A phenylalanine on a helix, flanked by basic side chains, marked the site on 50S ribosomal protein L17 from Gammaproteobacteria. A 78-residue minibinder laid its first helix against this ring and its second across a patch of proline and leucines bordered by arginines.

Target sequence: MRHRSGKKHYNRTSSHRKAMFMNLSQALIENHTIKTTLTKAKGLRTYVEPLITLCKQDNDARRKLVFSRIRCKKTSKKLFEVVAPALKDRPGGYLRVIKRGFRPGDKAPAAQIEFVKENVSDSEELESLTEETA

Starting binder: QDEEEEYYDEIYAQGLVEFMDELEERGYNSKNAEKIFKFMPKFEKFLDDFIEEMEEDPEIDYSNLKEAREEFVDELLQ

Predicted starting complex, target first:
């Protein structure tokens, strides 16, 4: 008979929290818009926006720094090759957080976080068009 | 999926937001991306450690975290 229970196994909760923003970042960059809680959306903005600024200059040091935060080659590559070039003319404020009421089950404030476009009206029209072009 | 994990995930996220708010008050913003990038991992470690204390001690709450964060920022920037 074998048990792990001879010692208490301390939980990996801090690893989970570190992975949370890496996973949210990957989802945001892949999908361009995601829904989450208001707090997580605001936190994700603080996590991702400095990375986007760093990605505007593409060199080995910057690629290593960004990869150390995202830990996904595909996502890091997209940041450097697609996301940062699209936002090159914007000095900051690359992401906007849109309040979306409250989640039905747990009453947490909901939000949508997405990349700003060069034109704010394009963002408003994009919602009606994007679902057809995917 | 776990409500308890979600609660601490929210505290972690709120801590990052308030850290950035404090940095902005001190003159650091998205234009200082390289400095912010160096500060963030240090604060994230502090935040993880503090939340671990909150998980172990129910008398430690968010007001204690808020106070400790302000001290952390003072030490980080000086």
């Amino acid at each position: 008979m074998r048990h792990r229970s001879g010692k208490k196994h301390y939980n990996r909760t801090s690893s989970h929290r570190k992975a949370m923003f890496m996973n949210l970042s990957q989802a945001l960059i892949e999908n361009h818009t995601i829904k989450t809680t208001l707090t997580k959306a605001k936190g994700l903005r603080t996590y991702v926006e400095p990375l986007i600024t760093l990605c505007k200059q593409d060199n080995d040091a910057r690629r290593k720094l960004v990869f150390s935060r995202i830990r996904c080659k595909k996502t890091s590559k997209k940041l450097f090759e697609v996301v940062a070039p699209a936002l090159k003319d914007r000095p900051g404020g690359y992401l906007r957080v849109i309040k979306r009421g409250f989640r039905p089950g747990d009453k947490a404030p909901a939000a949508q976080i997405e990349f700003v476009k060069e034109n704010v009206s394009d963002s408003e029209e994009l919602e009606s068009l994007t679902e057809e072009t995917a | 999926q776990d409500e308890e994990e979600e609660y601490y995930d929210e505290i972690y996220a709120q801590g990052l937001v308030e850290f950035m708010d404090e940095l902005e008050e001190r003159g650091y913003n998205s234009k200082n991306a390289e400095k912010i990038f160096k500060f963030m991992p240090k604060f994230e470690k502090f935040l993880d450690d503090f939340i671990e204390e909150m998980e172990e001690d129910p008398e430690i709450d968010y007001s204690n975290l808020k106070e400790a964060r302000e001290e952390f920022v003072d030490e980080l920037l000086q």

All structures and binding effects here were computed, and only experiments could confirm them. Each variant was made by mutating the running best, initially the starting binder.

## Variant 1: S30R and F37V

Together, S30R and F37V were predicted to be deleterious. Binder Phe37, in helix 2, had rested against target Leu51, Leu54, Leu65 and Arg69, while loop residue Ser30 had grazed target Thr53 and Pro91. The binder adopted a different pose in which neither new side chain kept a steady contact, and neither mutation could be blamed alone.

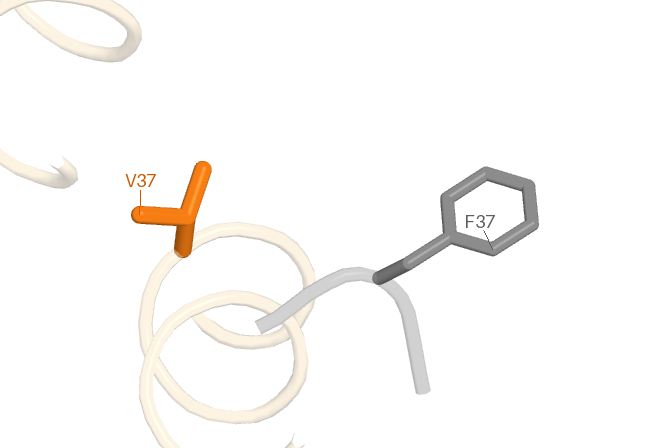
F37V with the old binder laid onto the new pose, old side chain gray and new orange; target residues, blue in other close-ups, were too distant to draw. These views use one predicted model apiece and draw its polar contacts as dashes; the discussion ignores those that don't recur across predictions.

## Variant 2: E5K and M40S

Predicted affinity was far lower with E5K and M40S. Binder Glu5 had only brushed target His16, and binder Met40 target Thr46 and Arg69. The variant could not be placed reliably on the target, and such marginal contacts did not explain the loss.

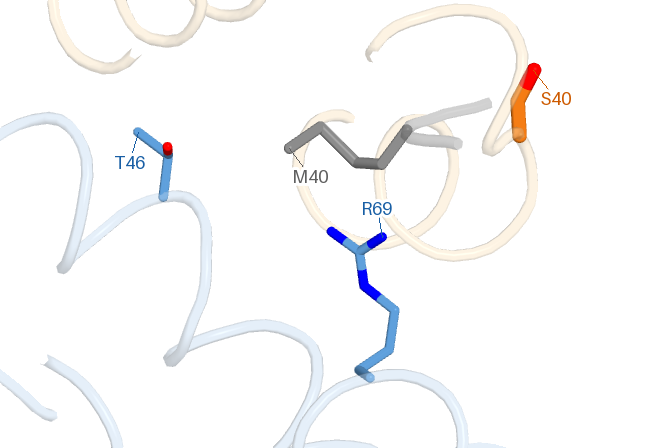
M40S, with the variant laid onto the earlier pose, beside target Thr46 and Arg69.

## Variant 3: Y12R and D48A

The variant carrying Y12R and D48A was expected to be a much weaker binder. Tyr12, in helix 1, had lain against target Arg17 and Phe21; arginine lost the aromatic contact and brought positive charge beside Arg17. In helix 2, alanine removed Asp48's salt bridge to that same residue. Both mutations plausibly worsened the charge match.

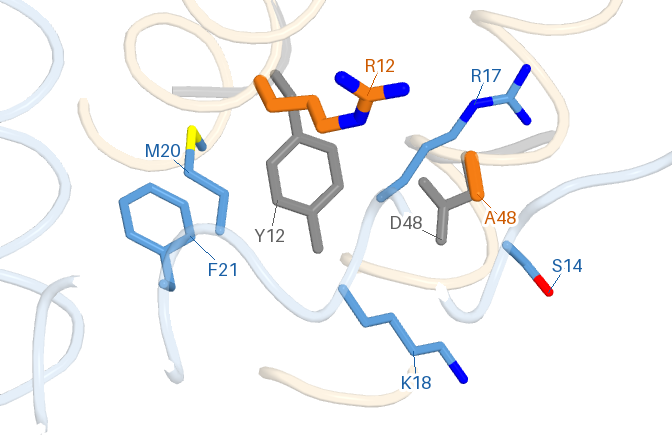
Y12R and D48A near target Ser14, Arg17 and Phe21.

## Variant 4: I51W and E55T

I51W with E55T was predicted to diminish binding. Target Arg17 lost both its contact with binder Ile51 and its salt bridge to binder Glu55, and the tryptophan found no steady partner. Gains elsewhere, including a salt bridge from binder Glu5 to target Arg12, apparently did not compensate.

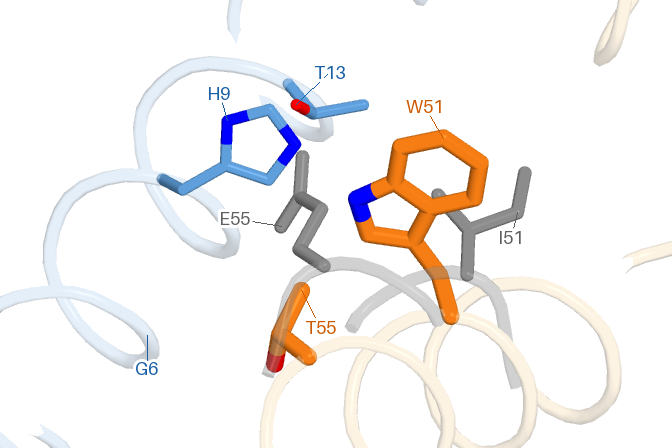
I51W and E55T, with the old binder laid onto the new pose, near target Gly6, His9 and Thr13.

## Variant 5: A33P

A33P was predicted to be beneficial and became the running best. Like alanine, the proline in helix 2 sat against target Pro50, Thr53 and Leu54. Nearby, binder Ser30 gained contact with Pro50 and a backbone hydrogen bond to Thr53. Because proline restricts the backbone, it may have held the preceding loop in a favorable position.

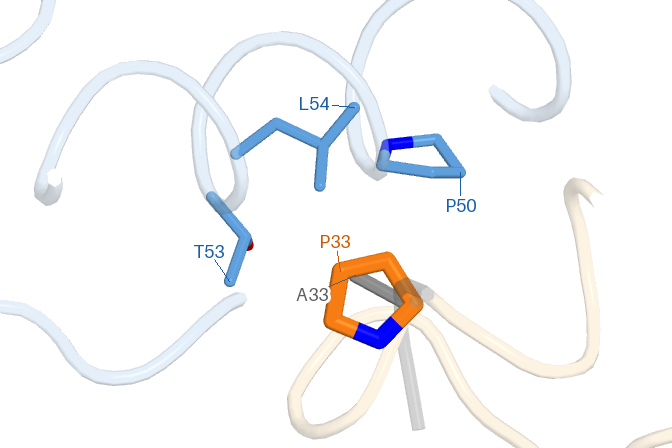
A33P beside target Pro50, Thr53 and Leu54.

## Variant 6: D9W

With D9W, predicted affinity fell sharply. Asp9, in helix 1, had touched target Met20, whereas tryptophan also reached His16, Arg17 and Lys40. A small acid probably suited these largely basic surroundings better than a bulky neutral ring, despite the ring's wider contact.

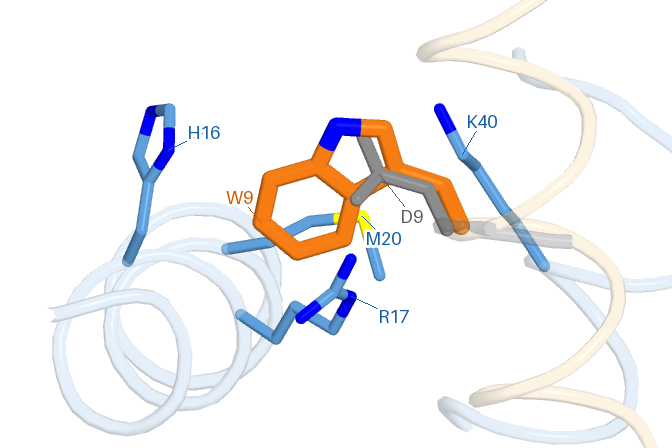
D9W among target His16, Arg17, Met20 and Lys40.

## Variant 7: E52R

E52R was predicted to be neutral and was not retained. Binder Glu52 had only skimmed target Lys8, and arginine leaned on target Ser14 instead. Tolerance of a charge reversal suggested that this helix 2 position contributed little.

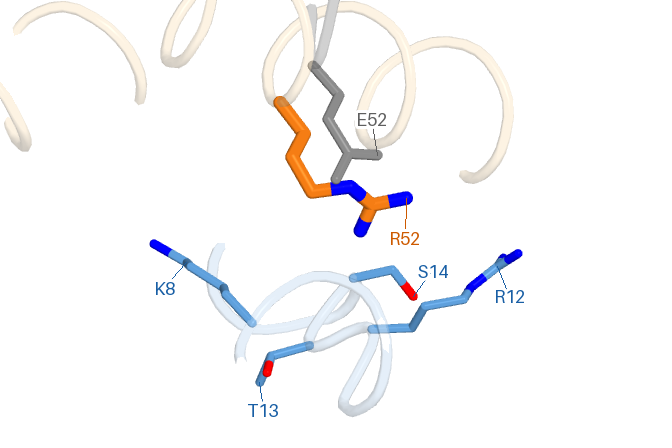
E52R near target Lys8, Arg12, Thr13 and Ser14.

## Variant 8: F37H and E55K

Combining F37H and E55K lowered predicted affinity. Binder His37 kept most of phenylalanine's neighbors and hydrogen-bonded to the backbone of target Pro50 and Leu51, but lost Arg69. Binder Lys55 replaced a salt bridge to target Arg17 with a like charge, and binder Ser30 lost its recently gained contacts. A polar ring may have suited the leucine patch poorly, although its effect was not isolated.

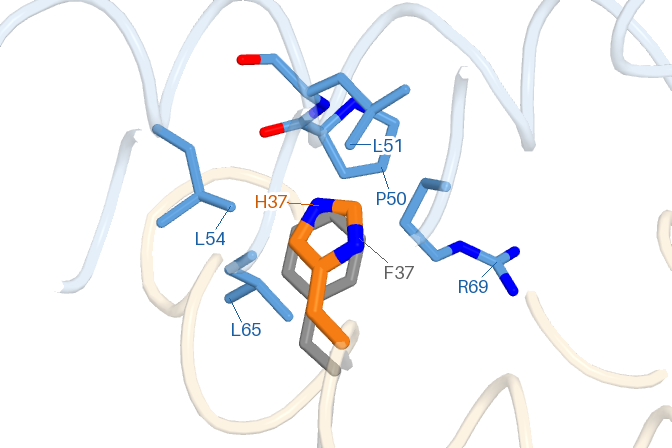
F37H with target Pro50, Leu51, Leu54, Leu65 and Arg69.

## Variant 9: Y8D and D48I

Y8D and D48I were jointly predicted to be deleterious. Binder Asp8 formed a salt bridge with target Arg17, which tyrosine had hardly reached. Binder Ile48 stayed against target Ser14 but gave up aspartate's bridge to Arg17. The exchange hinted that acids around this arginine were not interchangeable, though losing the tyrosine could also have mattered.

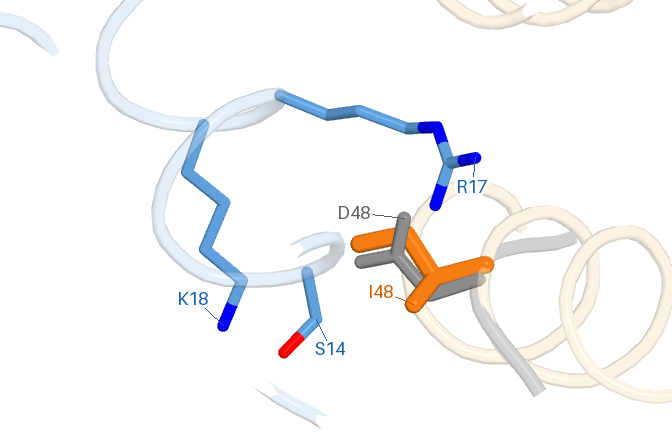
D48I beside target Ser14, Arg17 and Lys18.

## Variant 10: A13Y and L16I

A13Y with L16I was predicted to diminish binding greatly. Binder Ala13 had nestled among target Phe21, Thr39 and Lys40. Tyrosine extended to target Met20 and hydrogen-bonded to the Arg17 backbone, while binder Glu6 lost its salt bridges to target Lys40 and Arg103. Binder Ile16 touched Phe21 as leucine had, so crowding at position 13 seemed the likelier, though unproven, cause.

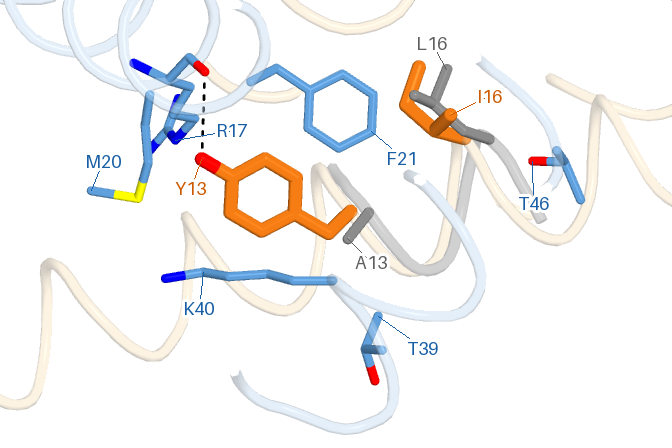
A13Y and L16I near target Arg17, Met20, Phe21, Thr39 and Lys40.

## Variant 11: V17L and E44N

A much weaker binder was expected from V17L and E44N. Leucine, like valine, met target Lys42 from helix 1, but asparagine in helix 2 abandoned Glu44's salt bridge to target Arg69. The missing charge pair offered one explanation, and extra bulk at position 17 may have added to the cost.

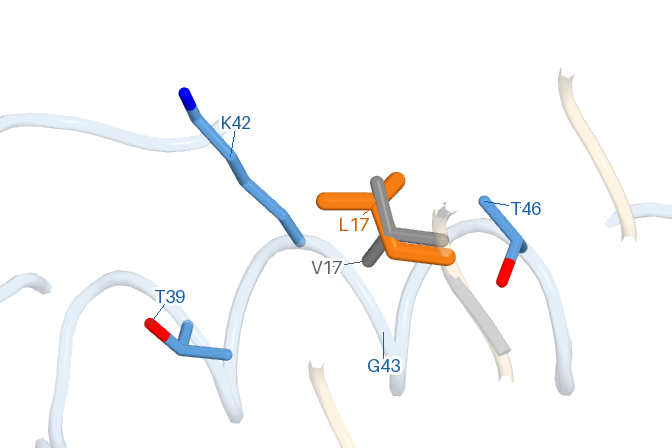
V17L near target Thr39, Lys42, Gly43 and Thr46.

## Variant 12: K31S and E55K

Predicted affinity was essentially unchanged by K31S and E55K, and neither was kept. Serine loosened the binder loop's contact with target Pro91, and binder Lys55 again faced target Arg17 with a like charge. The Glu55 salt bridge thus appeared dispensable, pointing to F37H as the likelier liability in variant 8.

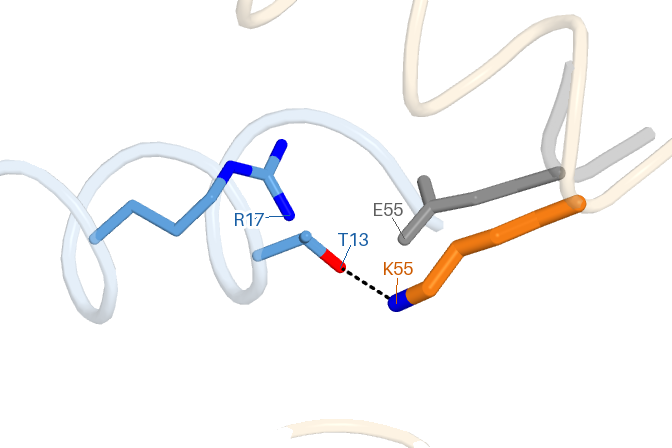
E55K beside target Thr13 and Arg17.

## Variant 13: Y8F and L16W

Y8F and L16W were predicted to boost binding and joined A33P in the running best. Binder Leu16 had contacted only target Phe21; tryptophan spanned Phe21, Gly43 and Tyr47 and hydrogen-bonded to Thr46. Glycine leaves room on a helix surface, which probably accommodated the flat indole ring. Binder Phe8, like tyrosine, scarcely reached target Arg17, making L16W the more plausible contributor, although it was not tested alone. The predicted gain came despite loss of binder Asp48's salt bridge to Arg17.

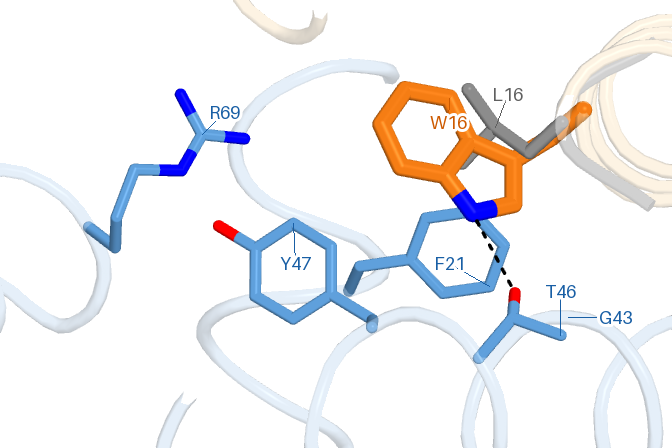
L16W with target Phe21, Gly43, Thr46 and Tyr47.

## Variant 14: E34H

The predicted effect of E34H was neutral, leaving the running best in place. Binder Glu34 had formed a salt bridge with target Arg62, whereas histidine rested on target Leu54. One interaction may have roughly offset the other.

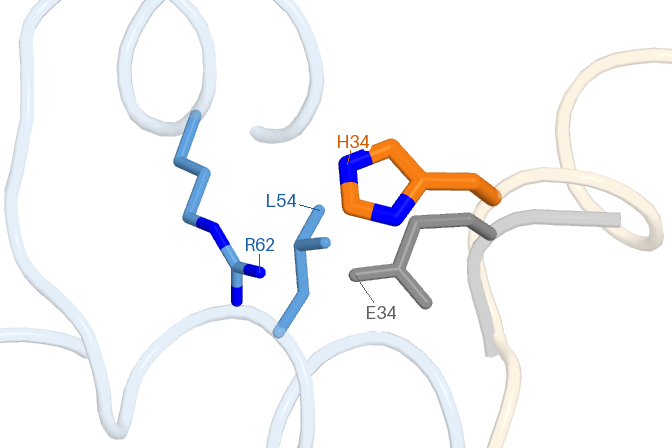
E34H near target Leu54 and Arg62.

## Variant 15: F37V and K45N

Predicted affinity was higher with F37V and K45N, and both were carried forward. Binder Val37 retained phenylalanine's contacts with target Pro50, Leu51, Leu54, Leu65 and Arg69. Binder Lys45 had lacked a steady partner, but asparagine hydrogen-bonded to target Lys18 and removed a positive charge near a basic surface. Either mutation could have supplied the gain. Valine had made no steady contact in variant 1, so its fit apparently depended on the accompanying sequence.

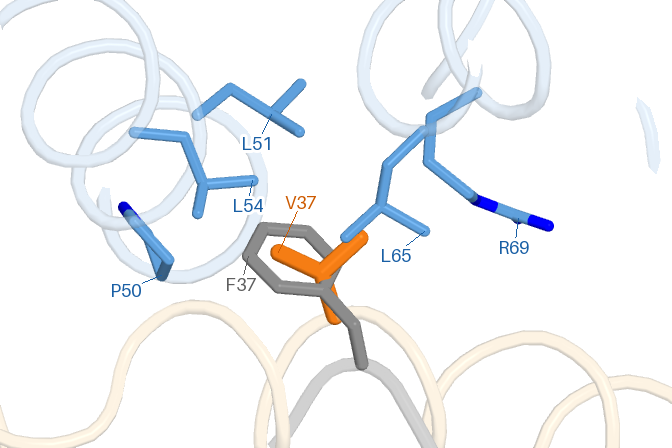
F37V among target Pro50, Leu51, Leu54, Leu65 and Arg69.

## Variant 16: E44G

E44G was expected to give a weaker binder and was discarded. Glycine eliminated binder Glu44's salt bridge to target Arg69, which instead hydrogen-bonded to the backbone of binder Val37. Together with variant 11, this single mutation supported a role for the acid, although glycine may also have destabilized helix 2.

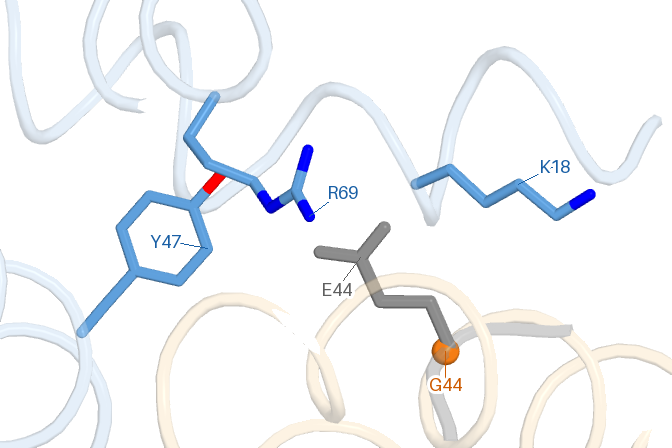
E44G near target Lys18, Tyr47 and Arg69.

## The final design

Variant 15 was the best overall, carrying Y8F, L16W, A33P, F37V and K45N. Its interface was modelled with confidence, and its predicted affinity was far higher than that of the starting binder.

Final sequence: QDEEEEYFDEIYAQGWVEFMDELEERGYNSKNPEKIVKFMPKFENFLDDFIEEMEEDPEIDYSNLKEAREEFVDELLQ

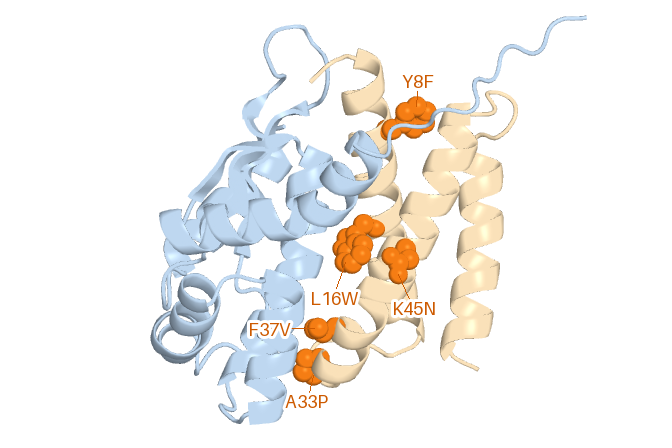
The final complex, with the target pale blue, the binder pale orange and side chains differing from the start as orange spheres.

On binder helix 1, the predictions favored aromatic residues around target Phe21: tyrosine at position 12 and tryptophan at 16, the latter reaching over target Gly43 to Thr46 and Tyr47. Beside them they favored compact residues, namely Asp9, Ala13 and Val17. Binder Glu10 hydrogen-bonded to target Thr37 and Thr39 but was never varied.

On helix 2, they favored proline at 33 and a nonpolar side chain at 37 against the target's proline and leucine patch, with valine sufficient in the final context. Polar partners completed the modelled interface: binder Glu44 for target Arg69, binder Asn45 for target Lys18, and binder Asp48 for target Ser14 and Arg17, with binder Ile51 also lying against that arginine. Binder positions 34, 52 and 55 appeared more tolerant.

The predictions argued most directly against tryptophan at binder position 9 and against losing the acid at 44. Paired mutations also cautioned against added bulk at 13, 17 or 51, positive charge at 12, a polar ring at 37 and removal of the acid at 48.